Mutating a minibinder against protein MOR1-like from fabids

Target sequence: MPRVLAGTNGPTDWNEALDIISFGSPEQSVEGMKVVCHELTQATNDPEGSAMDELIKDADRLVSCLANKVAKTFDFSLTGASSRSCKYVLNTLMQTFQNKRLAYAVKESTLDSLIIELLMWLLDERVPHMDDGSQLLKALNVLMLKILDNADRTSSFVVLINLLRPLDP

Starting binder sequence: SKKKRRRMRKMIAYILFLLGYLAKLIEKEVEELEDSDIDEEEKEKAKKKLTEYIKEIPELEEILKEKIEELEEEEKKE

Backbone model:
């Protein structure tokens, strides 16, 4: 039974959720993101438990698959489709980076990939014209600031300086 | 093209804003540390940790100043 390809049942655990986020359509990935958000909430609400310790071990895999999904959901919505999956990806990233321990654990290279992705969409002139485009732009900016609030400071500076240094107006 | 250069200038301006935002976060953290009840030895250790990464990015002030000046000069042309 292909449990990772959710329909009416949806994924039931973390690994299944990440698989459908990685390999499912934008719309299918929403069910995976609901499971991820639930697990993040549960781990955050039980700081004395070991759940957050386990999530931290997977921080880079989580953020990498969500970063890749940003592009896929935005491409999907650029066809004229609903922005629902875009909002779910950005909200899931938002919940990920709200947790300081989890955000701090994201490696510099993963952070670099995510920041580049968000920056490209923030500056893409087509986004304001998408379904709820102004809301998406606000969400992109708020998420960028949340990342800087909670991610490793050194990694954040290095990523931004390395992006800036080669740019020529 | 003009459109590509305008997008590039917006990217530079936004990255400069983000760097400024990070700098303000560090200033706030140092202020909170100075106001804390921990002993002075641990304060100095923590402050060193907070600012150590700046030393890993040589020419940071020069890069920021250069990009700001370049951006301002391009804005005046438009």
């Amino acid at each position: 039974m292909p449990r990772v390809l959710a329909g009416t049942n949806g994924p039931t655990d973390w690994n299944e959720a990440l698989d459908i986020i990685s390999f499912g359509s934008p719309e299918q990935s929403v069910e995976g993101m609901k499971v991820v958000c639930h697990e993040l909430t549960q781990a955050t609400n039980d700081p004395e438990g070991s759940a957050m310790d386990e999530l931290i071990k997977d921080a880079d895999r989580l953020v990498s698959c969500l970063a890749n999904k940003v592009a896929k959901t935005f491409d999907f919505s650029l066809t004229g489709a609903s922005s629902r999956s875009c909002k779910y990806v950005l909200n899931t990233l938002m919940q990920t980076f709200q947790n300081k321990r989890l955000a701090y654990a994201v490696k510099e290279s993963t952070l670099d990939s995510l920041i580049i992705e968000l920056l490209m969409w923030l500056l893409d002139e087509r986004v304001p014209h998408m379904d709820d485009g102004s809301q998406l732009l606000k969400a992109l900016n708020v998420l960028m600031l949340k990342i800087l609030d909670n991610a490793d400071r050194t990694s954040s500076f290095v990523v931004l300086i390395n992006l800036l240094r080669p740019l020529d107006p | 093209s003009k459109k590509k250069r305008r997008r590039m200038r917006k990217m530079i301006a936004y990255i400069l804003f983000l760097l400024g935002y990070l700098a303000k976060l560090i200033e706030k953290e140092v202020e909170e540390l100075e106001d804390s009840d921990i002993d002075e030895e641990e304060k100095e250790k923590a402050k060193k940790k907070l600012t150590e990464y700046i030393k890993e990015i040589p020419e940071l002030e020069e890069i920021l100043k250069e990009k700001i000046e370049e951006l301002e000069e391009e804005e005046k042309k438009e």

All structures and binding outcomes here are computed predictions, not measurements.

Variant 1. Mutation: K10R+L16M+L18A+A23N | predicted binding: greatly weakened relative to the starting binder, which remains the baseline. No reliable pose emerges. Binder K10, L16 and A23 only graze the target, whereas L18, on helix 1, packs against target M144, L148 and L160. Shrinking it to alanine could leave a hydrophobic cavity, but the four mutations cannot be separated.

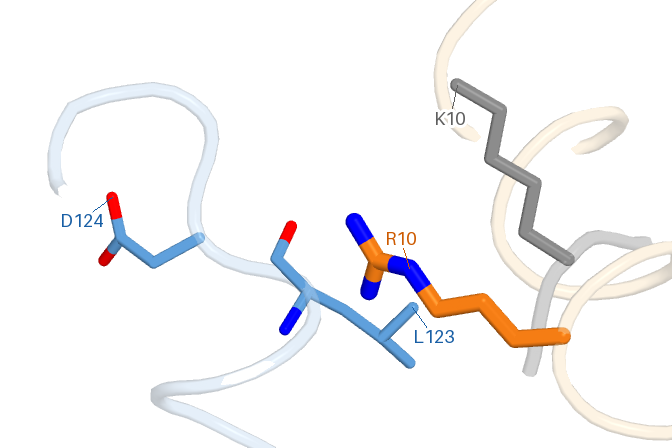
K10R laid onto the baseline pose near target L123 and D124, with the old side chain gray, the new one orange and target residues blue. Only one of the repeated predictions is pictured each time, with dashes for its possible hydrogen bonds; only those that persist from model to model count as bonds in the text.

Variant 2. If the binder takes on K3Q+Y14L+L25H+I57N, its engagement with the target will likely be severely impaired. Q3 gives up the salt bridge to target E125. L14 keeps target L119 and L122 but loses M144 and the hydrogen bond to N141. On helix 2, polar N57 largely withdraws from target F157, V158 and I161. These losses may outweigh H25's new hydrogen bond to target R153.

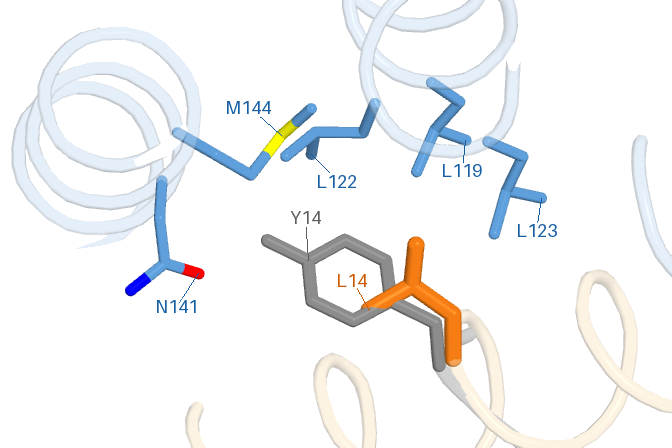
Y14L with target L119, L122, L123, N141 and M144.

Variant 3. Following I26L, the binder is predicted to bind more tightly. The side chain trades target F157 for R153, whose long stem offers nonpolar surface. Binder L25, E56 and L64 gain packing while M11 and I12 lose some. Leucine suits a helix better than isoleucine and may let the interface settle differently, though the contacts give no single explanation. I26L enters the baseline.

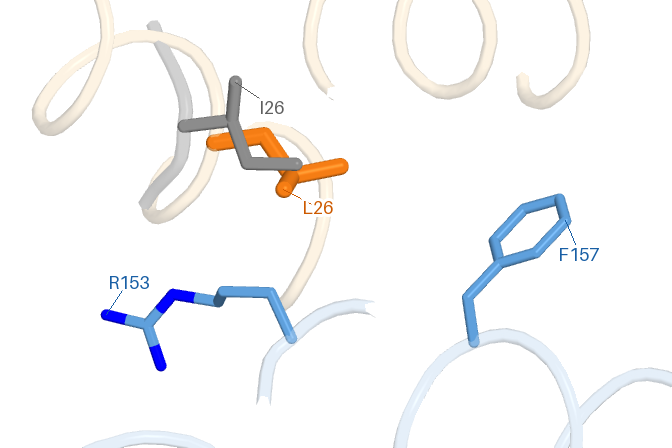
I26L with target R153 and F157.

Variant 4. Mutation: L18V | predicted binding: weakened relative to the baseline. Valine still touches target L148 and L160 but no longer reaches M144, and binder I15 and L19 also lose packing. This hydrophobic patch appears to need leucine's reach, consistent with the alanine in variant 1.

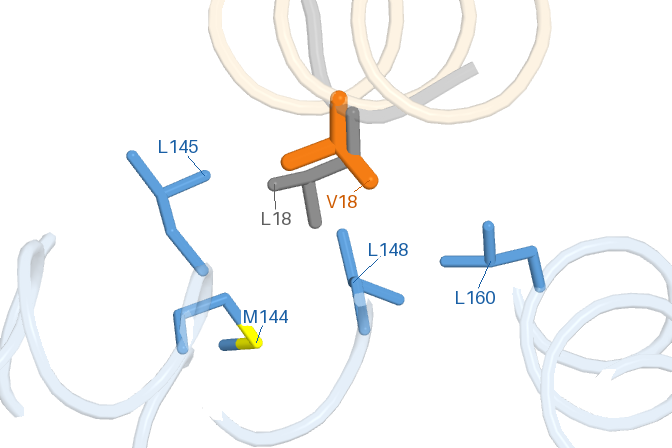
L18V with target M144, L145, L148 and L160.

Variant 5. With F17Y, engagement will likely be preserved. The ring stays against target L145, and the added hydroxyl hydrogen-bonds to target N141. That bond may only repay the cost of shedding water. The baseline keeps F17.

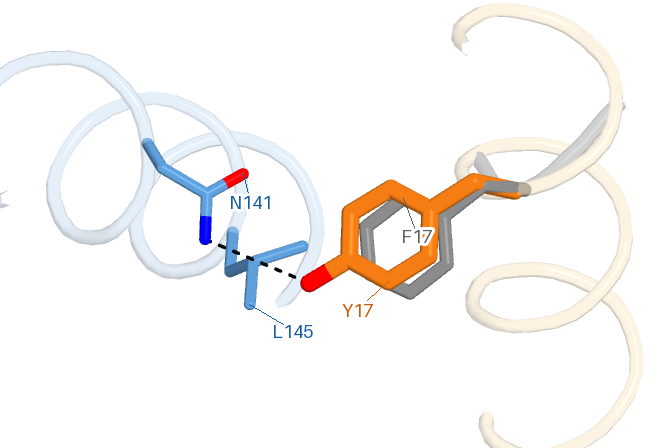
F17Y with target N141 and L145.

Variant 6. Following I15V+L19A+L26Q+E56Y, the binder is expected to bind far less tightly. V15 loses target L163, A19 scarcely reaches L160, and Q26 only brushes R153 and F157. Y56 spreads across target T154, F157, V158 and I161, but this gain on helix 2 apparently cannot offset the thinner hydrophobic face of helix 1.

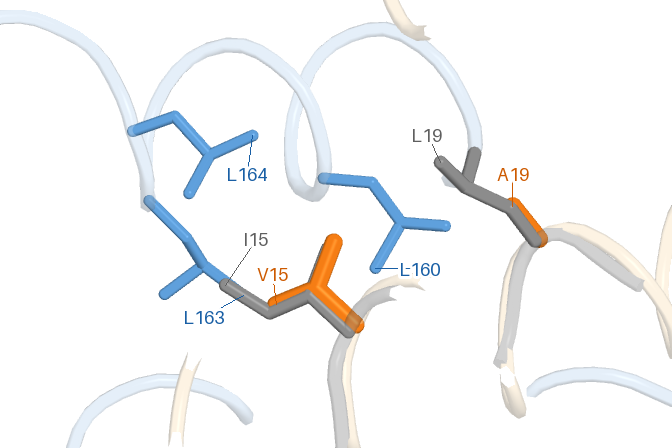
I15V and L19A with target L160, L163 and L164.

Variant 7. Mutation: M11I+L19I+L26K+E29K | predicted binding: greatly weakened. The variant cannot be placed on the target with confidence. In the baseline, M11 and L19 rest on target L123 and L160, while L26 and E29 meet R153. Two lysines near that arginine would replace a salt bridge with repulsion, a plausible cause, although the isoleucines may also fit poorly.

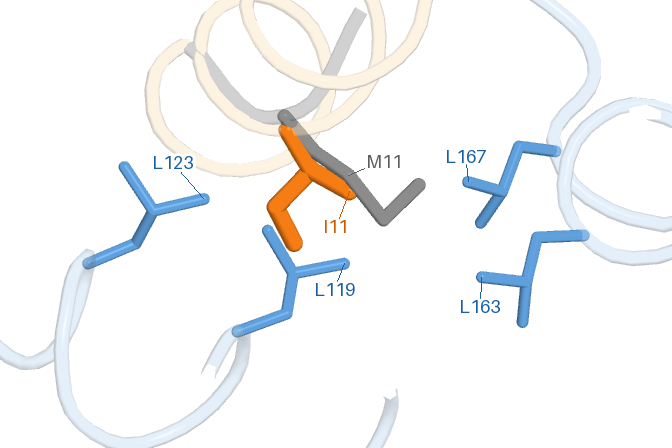
M11I with target L119, L123, L163 and L167.

Variant 8. If the binder takes on K10R alone, engagement will likely be maintained. Lysine only skims target L123, whereas arginine lies against it and hydrogen-bonds to its backbone. The extra contact brings no clear benefit and is not carried forward. The loss in variant 1 therefore probably involves its other mutations.

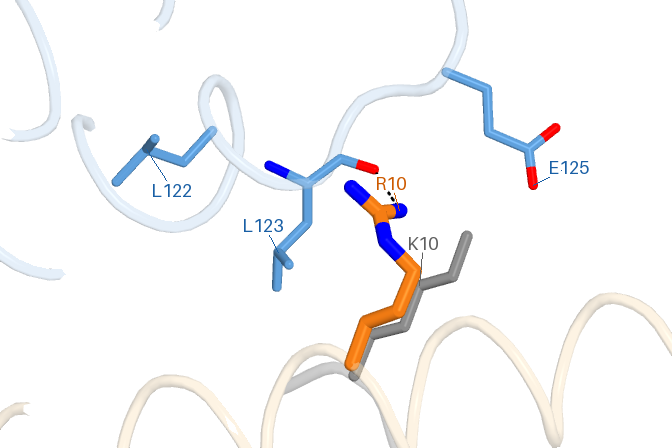
K10R with target L122, L123 and E125.

Variant 9. Following E29D, the binder is predicted to bind about as tightly as the baseline. The shorter acid keeps the salt bridge to target R153, suggesting that charge matters more than length here. The baseline retains E29.

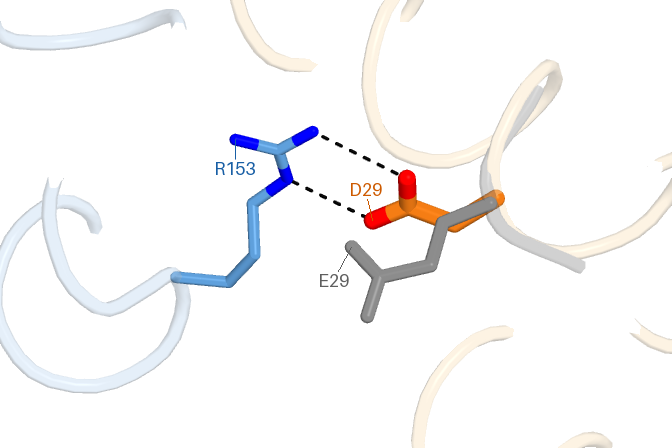
E29D with target R153.

Variant 10. Mutation: L19V | predicted binding: weakened. Leucine packs against target L160, which valine hardly reaches, and no other contact changes. Together with the alanine and isoleucine variants, this suggests that position 19 needs leucine's length and shape as well as its hydrophobicity.

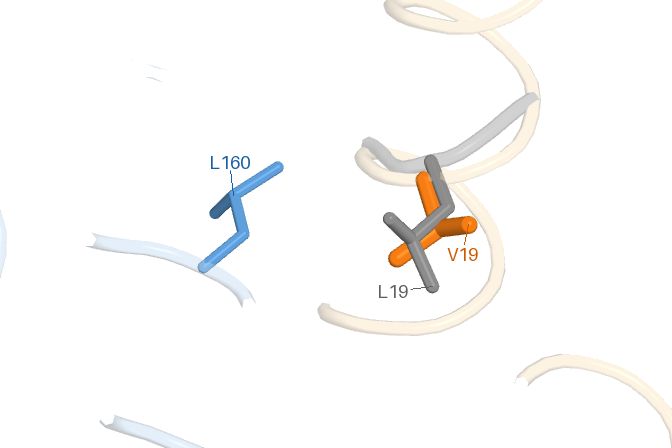
L19V with target L160.

Variant 11. With Y53E, engagement will likely be impaired. On helix 2, tyrosine hydrogen-bonds to target T154 and covers both T154 and F157. Glutamate makes only glancing contact with them and forms no salt bridge to nearby R153. A small charged group seems a poor substitute for the ring and its hydroxyl.

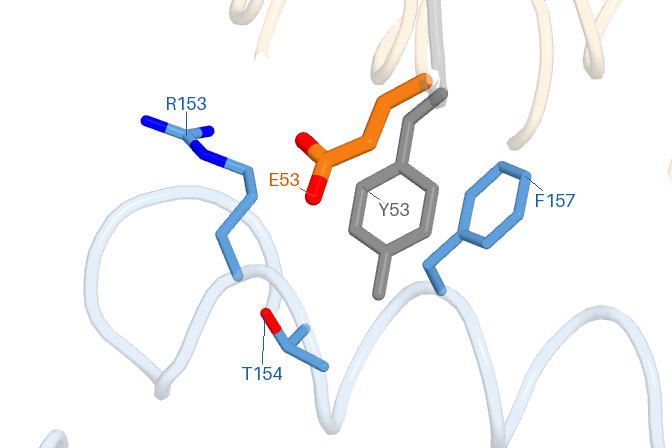
Y53E with target R153, T154 and F157.

Variant 12. Following L18F+E29T+Y53L+L60N, the binder is expected to bind much less tightly. F18 adds target L145 to its contacts, but neighboring binder Y14 loses target N141 and M144, perhaps through crowding. T29 reduces the salt bridge with target R153 to a hydrogen bond, L53 cannot hydrogen-bond to T154, and N60 leaves F157. Any of these could contribute.

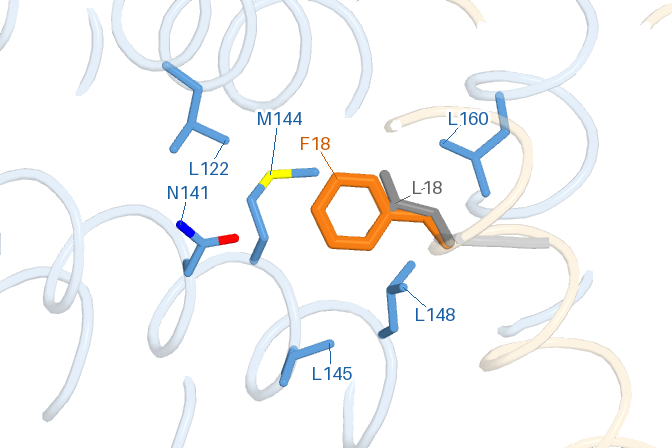
L18F with target L122, N141, M144, L145, L148 and L160.

Variant 13. Mutation: K10M+Y21R+L26W+Y53T | predicted binding: greatly weakened. M10 packs against target L123, and R21 turns a hydrogen bond with target D149 into a salt bridge while losing L148. Bulky W26 only grazes target R153 and T154, and T53 keeps F157 alone. The new charge pair apparently does not make up for the lost packing.

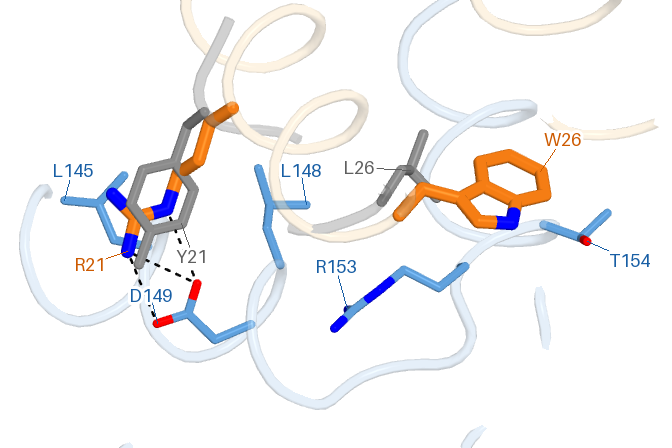
Y21R and L26W with target L145, L148, D149, R153 and T154.

Variant 14. If the binder takes on F17Y+L25V+E29D+E56T, engagement will likely be enhanced. Y17 hydrogen-bonds to target N141, V25 keeps R153 but releases L148, D29 holds the salt bridge, and T56 stays on F157. F17Y and E29D were each neutral alone, so the gain may come from L25V, E56T or the combination. The contacts do not settle which. All four enter the baseline.

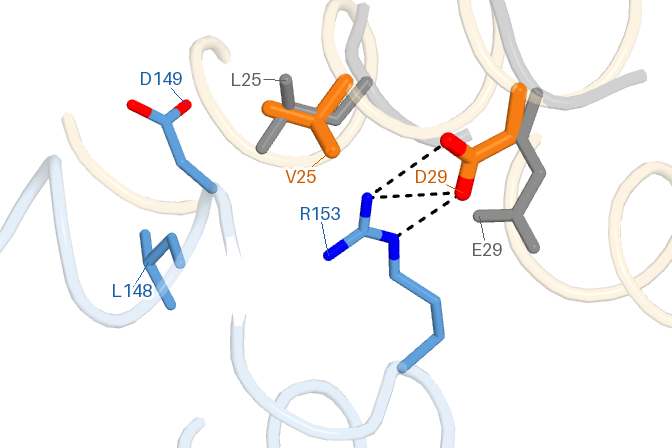
L25V and E29D with target L148, D149 and R153.

Variant 15. Following Y17H+L26F+Y53V+L60V, the binder is predicted to bind less tightly. H17 retains little contact with target N141 and L145, and V53 loses T154. F26 still lies against target R153, while V60 shifts from L164 to I161. Removing two tyrosines and their hydrogen bonds is a likely cost, and position 53 echoes variant 11.

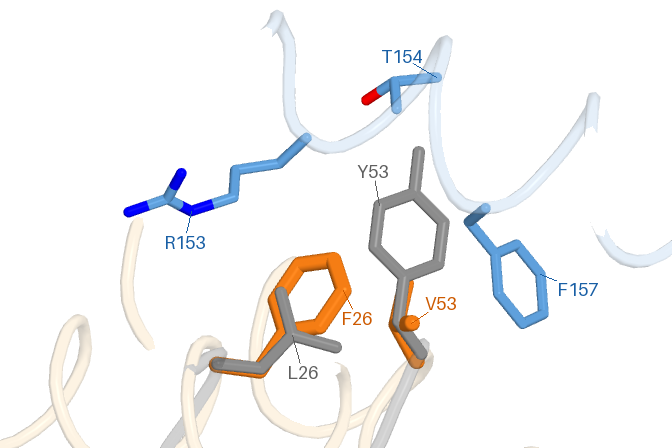
Y53V and L26F with target R153, T154 and F157.

Variant 16. Mutation: M11Y | predicted binding: essentially unchanged. Tyrosine keeps methionine's contacts with target L119, L123 and L167, and adds packing and a backbone hydrogen bond at L163. The site appears to have room for a ring without rewarding it, so M11 stays.

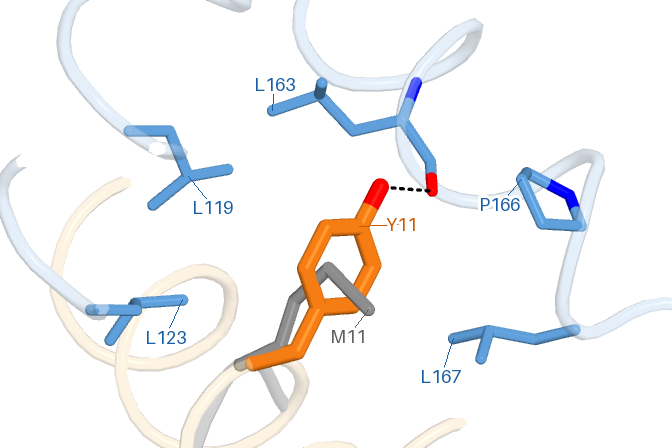
M11Y with target L119, L123, L163, P166 and L167.

Variant 17. With E31K, engagement will likely be preserved. Neither side chain makes lasting contact with the target, which probably explains why this charge reversal is tolerated. It is not carried forward.

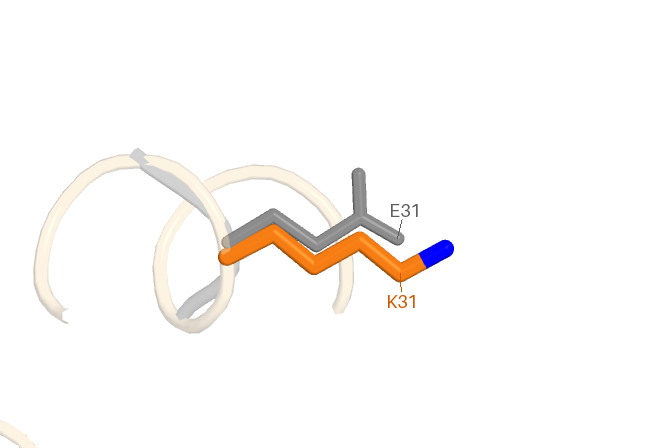
E31K, with no target residue close enough to be drawn.

The best design is variant 14, which carries F17Y+L25V+I26L+E29D+E56T relative to the start. It has a confidently modelled interface and is predicted to bind far better than the starting binder.

Final binder sequence: SKKKRRRMRKMIAYILYLLGYLAKVLEKDVEELEDSDIDEEEKEKAKKKLTEYIKTIPELEEILKEKIEELEEEEKKE

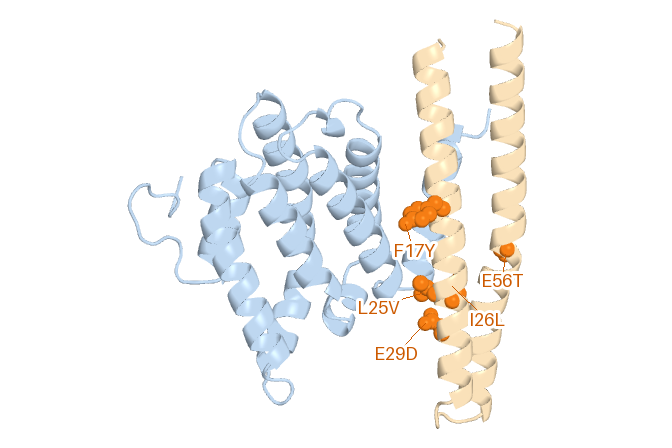
The final complex, with the target pale blue, the binder pale orange and side chains that differ from the start as orange spheres.

The predictions favor a continuous hydrophobic face on binder helix 1, with M11, I15, L18, L19 and L22 covering the target's nonpolar helical surface. Single mutations support leucine at 18, reaching target M144, L148 and L160, at 19, against L160, and at 26, against R153.

Tyrosines suit places where nonpolar surface meets a polar group: binder Y14 and Y17 at target N141, Y21 at D149, and Y53 at T154 and F157. The evidence is most direct for Y53, while phenylalanine serves about as well at 17. Either acid at binder position 29 pairs with target R153, and V25 and T56 are favored as part of a combination.

The predictions argue against shortening L18 or L19, replacing Y53 and, less directly, placing positive charges beside target R153. Extra hydrogen bonds at binder positions 10, 11 and 17 bring no clear predicted gain on their own, so preserving the hydrophobic fit appears to come first.